# Substitutions in a minibinder against beta-lactamase

The target is a bacterial beta-lactamase.

Target sequence: MDDLFAGIAAYDAGDYTKAHEILYPLAAYKRDPEAQFHMGMIYFYGEGVEKDIDKAMEWWKKAMRNGHVDAAYRLSEIATSTKTTF

Starting binder sequence: QPSASQLSAEERERIMHPPLAARKKMFRKLEALAREFERKGVKSKRAEFVIEIYYKFSRALEREERRAQ

The two are predicted to dock like this:
């Protein structure tokens, strides 16, 4: 739990490399839906990584599967946009 | 779409935590599109994606509304 808040705080502070380092184990191994949502944000906007919309959608699908409503909102925004490339 | 660093704090907050009204509005937009794809029998990759999200979003909203009561 401490790691989640630390990772989110790094993300909010714009330290995306640190945020990715902290959040990735939580998202990948603990399947934490909030960490998974933030991983999606990181890849969607290319924050500290090369932008990768496909990877962002993969993370958000995992978060949505684990009950994250805001991830579902983000995926819906993509799915209903005529300008989004898949 | 602009990078997150170019967004105001308010815009980032709405992206990170869309309010209930925004979530419901998005759900209705998604629902209309999903139902149209199902009615016409569209089998594209986009249609599959839209329909999948529609069903999962519906369940997530139902759970959230029950918890709010």
């Amino acid at each position: 739990m401490d790691d989640l808040f630390a990772g989110i705080a790094a993300y909010d502070a714009g330290d995306y490399t640190k945020a990715h380092e902290i959040l990735y184990p939580l998202a990948a191994y603990k399947r934490d839906p909030e960490a998974q949502f933030h991983m999606g944000m990181i890849y969607f906007y290319g924050e500290g990584v090369e932008k990768d919309i496909d990877k962002a959608m993969e993370w958000w699908k995992k978060a949505m599967r684990n009950g994250h409503v805001d991830a579902a909102y983000r995926l819906s925004e993509i799915a209903t946009s005529t300008k989004t490339t898949f | 779409q602009p990078s997150a660093s170019q967004l105001s704090a308010e815009e980032r907050e709405r992206i990170m935590h869309p309010p209930l009204a925004a979530r419901k509005k998005m759900f209705r937009k998604l629902e209309a599109l999903a139902r149209e794809f199902e009615r016409k029998g569209v089998k594209s990759k986009r249609a599959e994606f839209v329909i999948e999200i529609y069903y999962k979003f519906s369940r997530a909203l139902e759970r959230e509304e029950r918890r709010a009561q």

All structures and effects on binding described here are computed predictions, not measurements.

## Alanine 4 to leucine

Predicted affinity for the target increases greatly over the starting binder following this substitution. Both side chains rest against target Tyr45 from the binder's N-terminal loop, and the larger leucine probably covers more of the aromatic ring. Although binder Ile15 loses its contact with target Met41, this candidate becomes the working design.

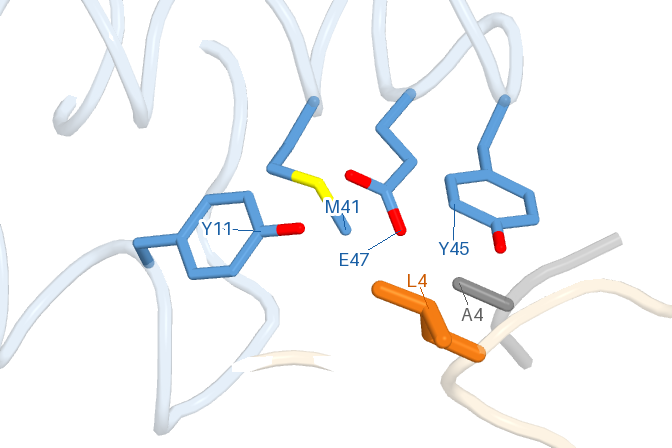
Alanine 4 (gray) to leucine (orange), with target Tyr11, Met41, Tyr45 and Glu47 (blue). Each close-up shows one of several predicted models, with close polar atoms joined by dashes; only those that persist from model to model count as bonds in the text.

## Glutamine 1 to asparagine

Following this substitution, the binder is predicted to bind about as strongly as before. Either amide lies against target Phe44, so shortening the terminal residue by a methylene group seems to matter little. The working design keeps glutamine.

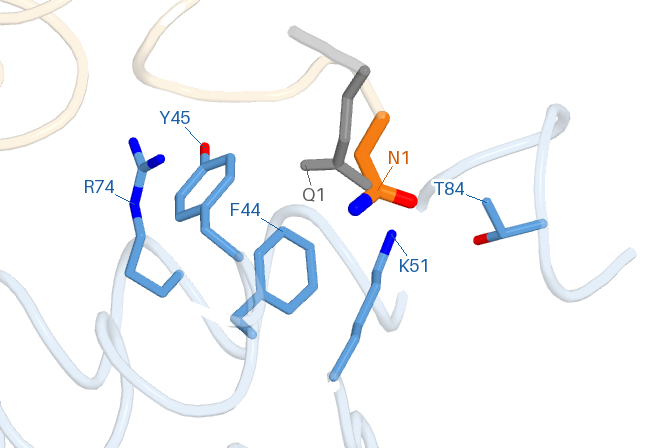
Glutamine 1 to asparagine, with target Phe44, Tyr45 and Lys51.

## Phenylalanine 49 to methionine

With methionine here, modelled affinity stays about where it was. In the binder's third helix, Phe49 meets target Met57, Lys61, Leu75 and Ala79, whereas methionine retains only Met57 and Lys61. A flexible hydrophobic chain apparently suffices despite the smaller footprint. Phenylalanine is retained.

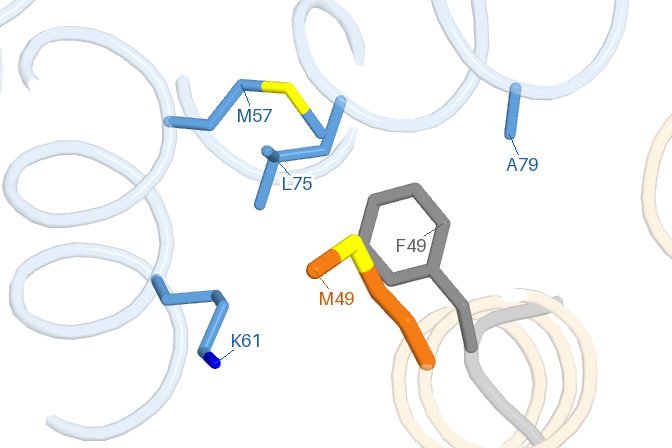
Phenylalanine 49 to methionine, with target Met57, Lys61, Leu75 and Ala79.

## Lysine 29 to glutamate

Relative to the working design, predicted affinity decreases. Lysine, in the binder's second helix, lies against target Thr80, which the shorter glutamate only grazes. The charge reversal may also be unfavorable near target Glu77, about a helical turn from Thr80. Lysine stays.

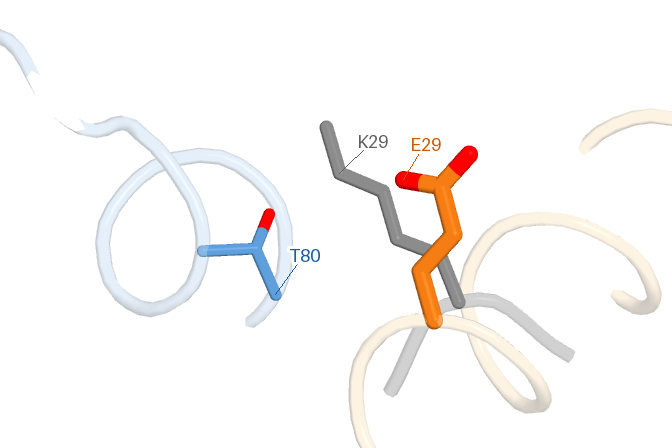
Lysine 29 to glutamate, with target Thr80.

## Leucine 30 to proline

Following this substitution, the binder is expected to bind far more weakly. Leu30 sits against target Ser76 and Thr80, while the proline candidate cannot be placed reliably on the target. Proline lacks a backbone amide hydrogen and probably distorts the binder's second helix. The candidate is set aside.

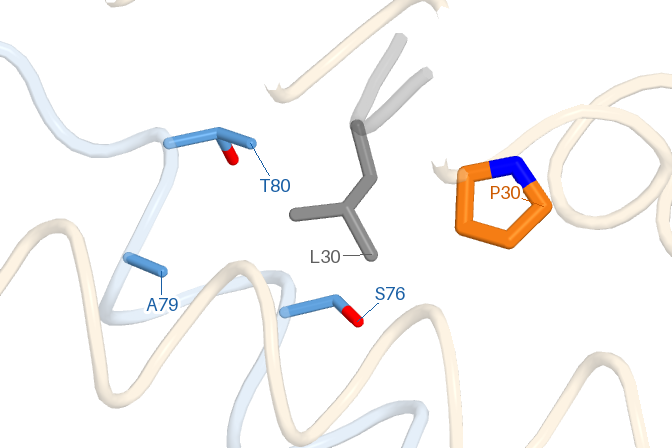
Leucine 30 to proline, overlaid on the working design's pose, with target Ser76, Ala79 and Thr80.

## Leucine 4 to isoleucine, valine 50 to tyrosine and glutamate 64 to methionine

With these substitutions, computed affinity falls sharply. Beforehand, binder Leu4 contacts target Tyr45, binder Val50 contacts target Ala79, and binder Glu64 scarcely reaches target Val69. The new binding arrangement is uncertain. Tyrosine may be too bulky for the space beside target Ala79, but the individual effects cannot be separated. None is carried forward.

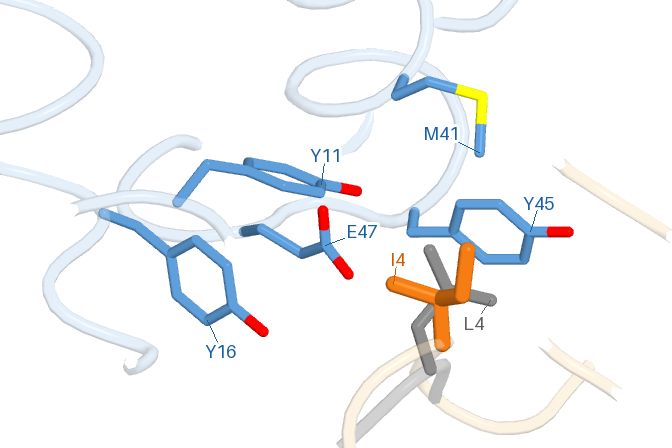
Leucine 4 to isoleucine, with target Met41, Tyr45 and Glu47.

## Methionine 16 to leucine, histidine 17 to tyrosine and methionine 26 to leucine

Predicted affinity decreases greatly following these substitutions. In the working design, Met16 nestles among target Tyr11, Phe37, His38 and Met41, binder His17 hydrogen-bonds to target Asp70, and binder Met26 spans target Tyr73, Ser76 and Glu77. No dependable complex emerges for the candidate, which is dropped. Branched leucines may fit less well than flexible methionines, or the hydrogen bond may be lost; the cause is unresolved.

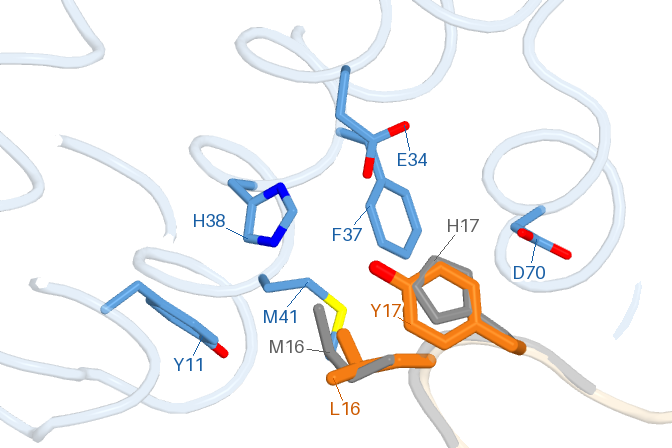
Methionine 16 to leucine and histidine 17 to tyrosine, with target Tyr11, Phe37, His38, Met41 and Asp70.

## Methionine 26 to valine

Following this substitution, the binder is predicted to bind more weakly. Valine keeps methionine's partners, target Tyr73, Ser76 and Glu77. Elsewhere, binder Arg23 gains a salt bridge to target Asp70, and binder Phe57 loses contact with target Val69. These contacts do not clearly explain the decline, although branching next to the backbone may suit this helical site poorly. Methionine is kept.

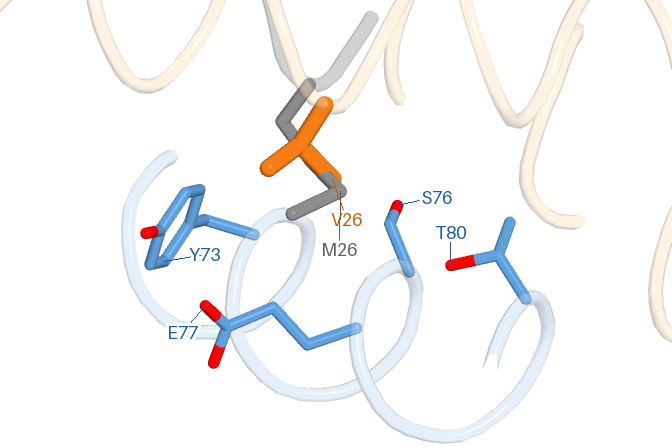
Methionine 26 to valine, with target Tyr73, Ser76, Glu77 and Thr80.

## Leucine 30 to isoleucine

With isoleucine here, modelled affinity rises substantially. Both isomers contact target Ser76 and Thr80, so no new partner accounts for the gain. Isoleucine's shape may fit more closely against these small side chains on successive turns of the target helix. This candidate, carrying Leu4 and Ile30, becomes the working design.

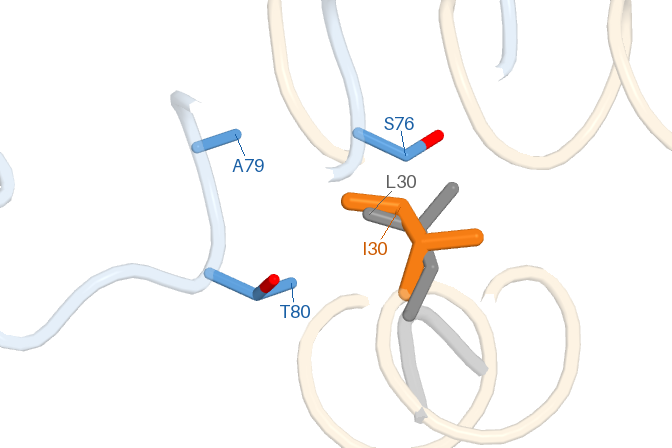
Leucine 30 to isoleucine, with target Ser76, Ala79 and Thr80.

## Leucine 4 to methionine

Predicted affinity is essentially maintained relative to the working design. Methionine preserves leucine's contact with target Tyr45 and also reaches target Met41 and Glu47. The wider reach brings no evident benefit, perhaps because either side chain already covers the tyrosine adequately. Leucine remains.

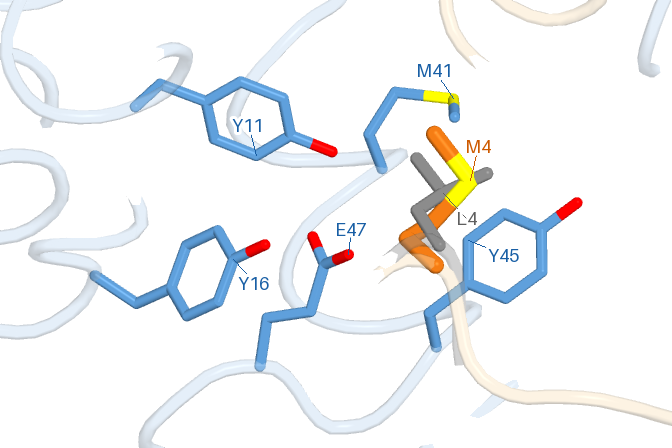
Leucine 4 to methionine, with target Met41, Tyr45 and Glu47.

## Glutamine 1 to serine, alanine 22 to arginine and arginine 46 to phenylalanine

Following these substitutions, the binder is expected to bind about as strongly as before. Serine gives up glutamine's contact with target Phe44, and binder residue 22 still only brushes target Tyr73. At binder position 46, a hydrogen bond to the backbone of target Ala79 gives way to nonpolar contact with target Ala79 and Phe86. Gains and losses may cancel. The working design is unchanged.

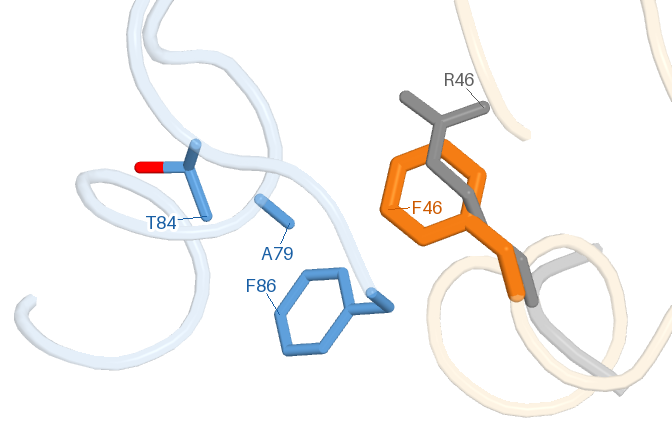
Arginine 46 to phenylalanine, with target Ala79, Thr84 and Phe86.

## Alanine 22 to glutamine, arginine 23 to lysine and lysine 45 to glutamate

With these substitutions, computed affinity rises. Where binder Ala22 hardly reaches target Tyr73, glutamine lies against it and forms a hydrogen bond. Binder Lys23 keeps arginine's contact with that tyrosine, and adds contact with target Val69 and a salt bridge to target Asp70. Binder residue 45 has no persistent target partner in either form, and binder Lys29 loses contact with target Thr80.

The new polar interactions plausibly contribute, although no substitution is tested alone. All three enter the working design.

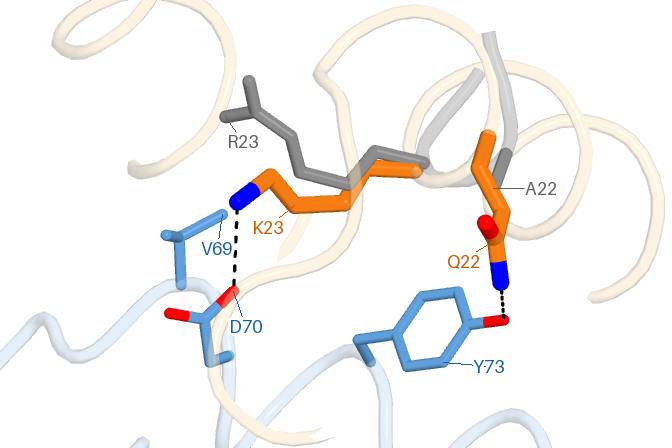
Arginine 23 to lysine and alanine 22 to glutamine, with target Val69, Asp70 and Tyr73.

## Leucine 61 to valine

Predicted affinity decreases following this substitution. Leucine reaches from the binder's third helix to target Val69, whereas valine makes only marginal contact. The shorter side chain probably leaves this hydrophobic spot less covered. The working design keeps leucine.

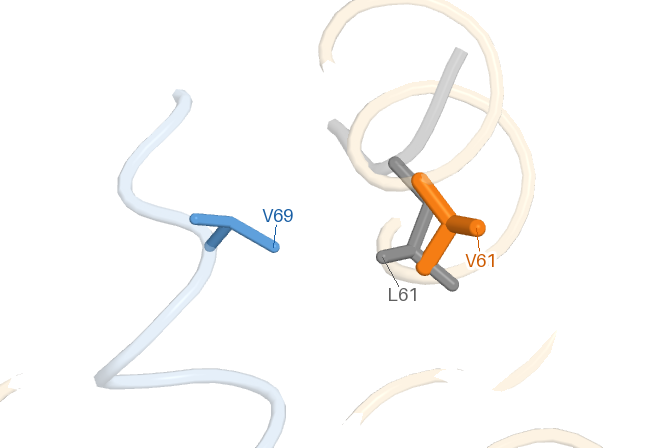
Leucine 61 to valine, with target Val69.

## Phenylalanine 57 to tryptophan

Following this substitution, the binder is predicted to bind much more weakly. Binder Phe57 fits among target Val69, Ala72, Tyr73 and Ser76, but the tryptophan candidate has no well-defined placement. The space over the small alanine and serine probably accommodates a phenyl ring more readily than the larger indole. Phenylalanine stays.

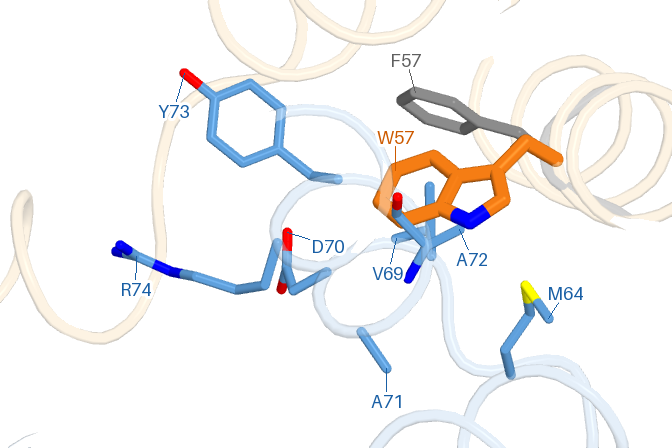
Phenylalanine 57 to tryptophan, overlaid on the working design's pose, with target Val69, Ala72 and Tyr73.

## Histidine 17 to arginine, methionine 26 to alanine and phenylalanine 37 to leucine

With these substitutions, modelled affinity stays roughly where it was. Binder Arg17 replaces histidine's hydrogen bond to target Asp70 with salt bridges to target Glu34 and Asp70. Binder Ala26 still touches target Tyr73 and Glu77 and now meets Ser76 through a backbone hydrogen bond. Binder Leu37, like phenylalanine, contacts target Phe86.

Elsewhere in the binder, Lys29 gains a salt bridge to target Glu77 and contact with target Thr80, and Leu33 reaches target Phe86. However, binder Lys23 leaves target Val69, and binder Arg46 loses its hydrogen bond to target Ala79. The gains may offset these losses and the removal of methionine's bulk. The candidate is not adopted.

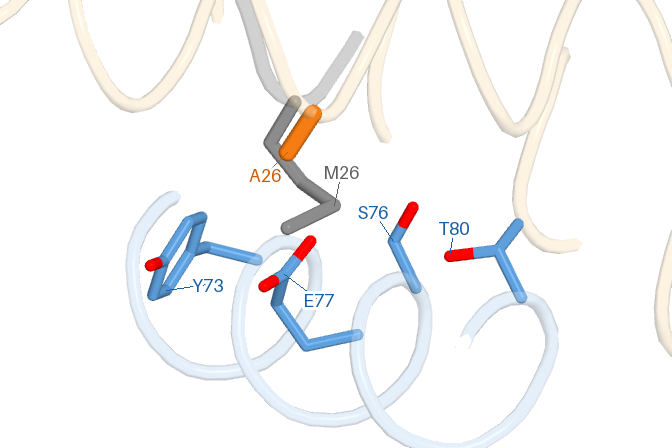
Methionine 26 to alanine, with target Tyr73, Ser76, Glu77 and Thr80.

## Isoleucine 53 to leucine

Predicted affinity is approximately maintained following this substitution. From the binder's third helix, both isomers contact target Met64, Leu75 and Ser76, and leucine also reaches target Ala72. This largely hydrophobic patch appears to accept either branching pattern. Isoleucine is retained.

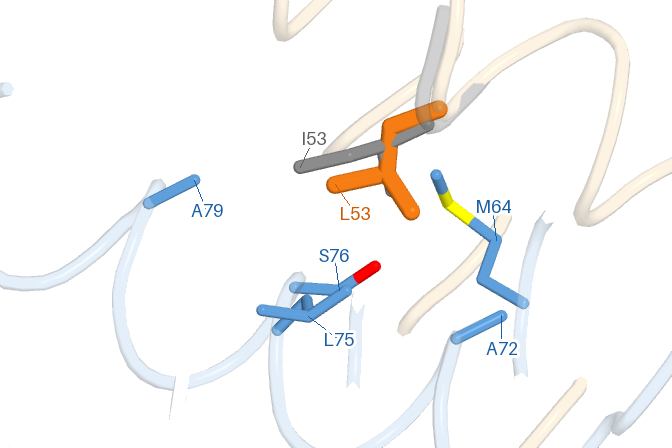
Isoleucine 53 to leucine, with target Met64, Ala72, Leu75 and Ser76.

## Glutamine 22 to valine, methionine 26 to tryptophan and leucine 61 to tyrosine

Following these substitutions, the binder is expected to bind far more weakly. In the working design, Gln22 and Met26 both engage target Tyr73, while binder Leu61 covers target Val69. The candidate's position is too uncertain to assign contacts. Valine cannot reproduce glutamine's side-chain hydrogen bond, and the aromatic replacements may crowd the target helix, but their separate contributions are unknown. None is kept.

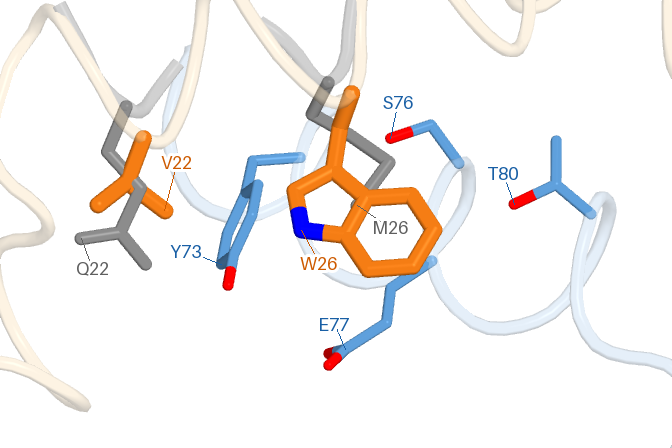
Methionine 26 to tryptophan and glutamine 22 to valine, with target Tyr73, Ser76, Glu77 and Thr80.

## The final design and what the predictions favor

The best design overall combines alanine 4 to leucine, alanine 22 to glutamine, arginine 23 to lysine, leucine 30 to isoleucine and lysine 45 to glutamate. Its predicted binding is far stronger than that of the starting binder, and its interface is modelled with confidence.

Final binder sequence: QPSLSQLSAEERERIMHPPLAQKKKMFRKIEALAREFERKGVKSERAEFVIEIYYKFSRALEREERRAQ

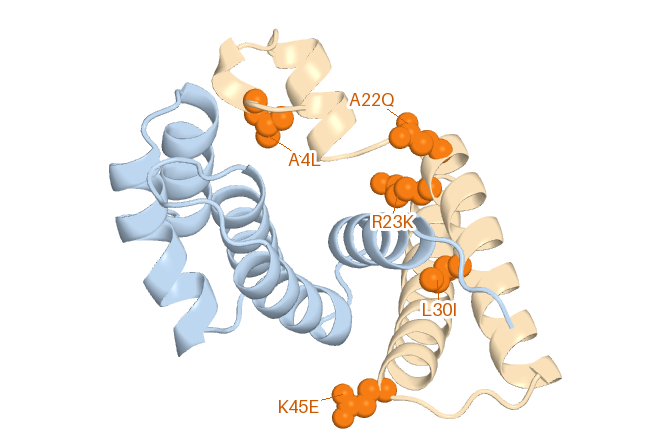
The final complex, with the target pale blue, the binder pale orange and side chains that differ from the start as orange spheres.

The predictions favor closely fitted nonpolar side chains along the target helix from Val69 to Thr80. The binder supplies these through Met26, Ile30, Phe57 and Leu61, with isoleucine strongly preferred to leucine at position 30. Binder Phe49 and Ile53 extend this surface toward target Met57 and Met64, and tolerate methionine and leucine, respectively. On another patch, binder Met16 occupies a largely aromatic pocket, and leucine or methionine at binder position 4 covers target Tyr45.

Around this core, the favored polar residues are a hydrogen-bond donor or cation at binder position 17 facing target Asp70, and binder Gln22 and Lys23 beside target Tyr73 and Asp70. Support for these comes only from combined substitutions.

Within the binder, the predictions disfavor proline at position 30, tryptophan at 57, valine at 26 or 61, and glutamate at 29. Large aromatic residues at 26, 50 and 61 also warrant caution, although they appear only alongside other changes.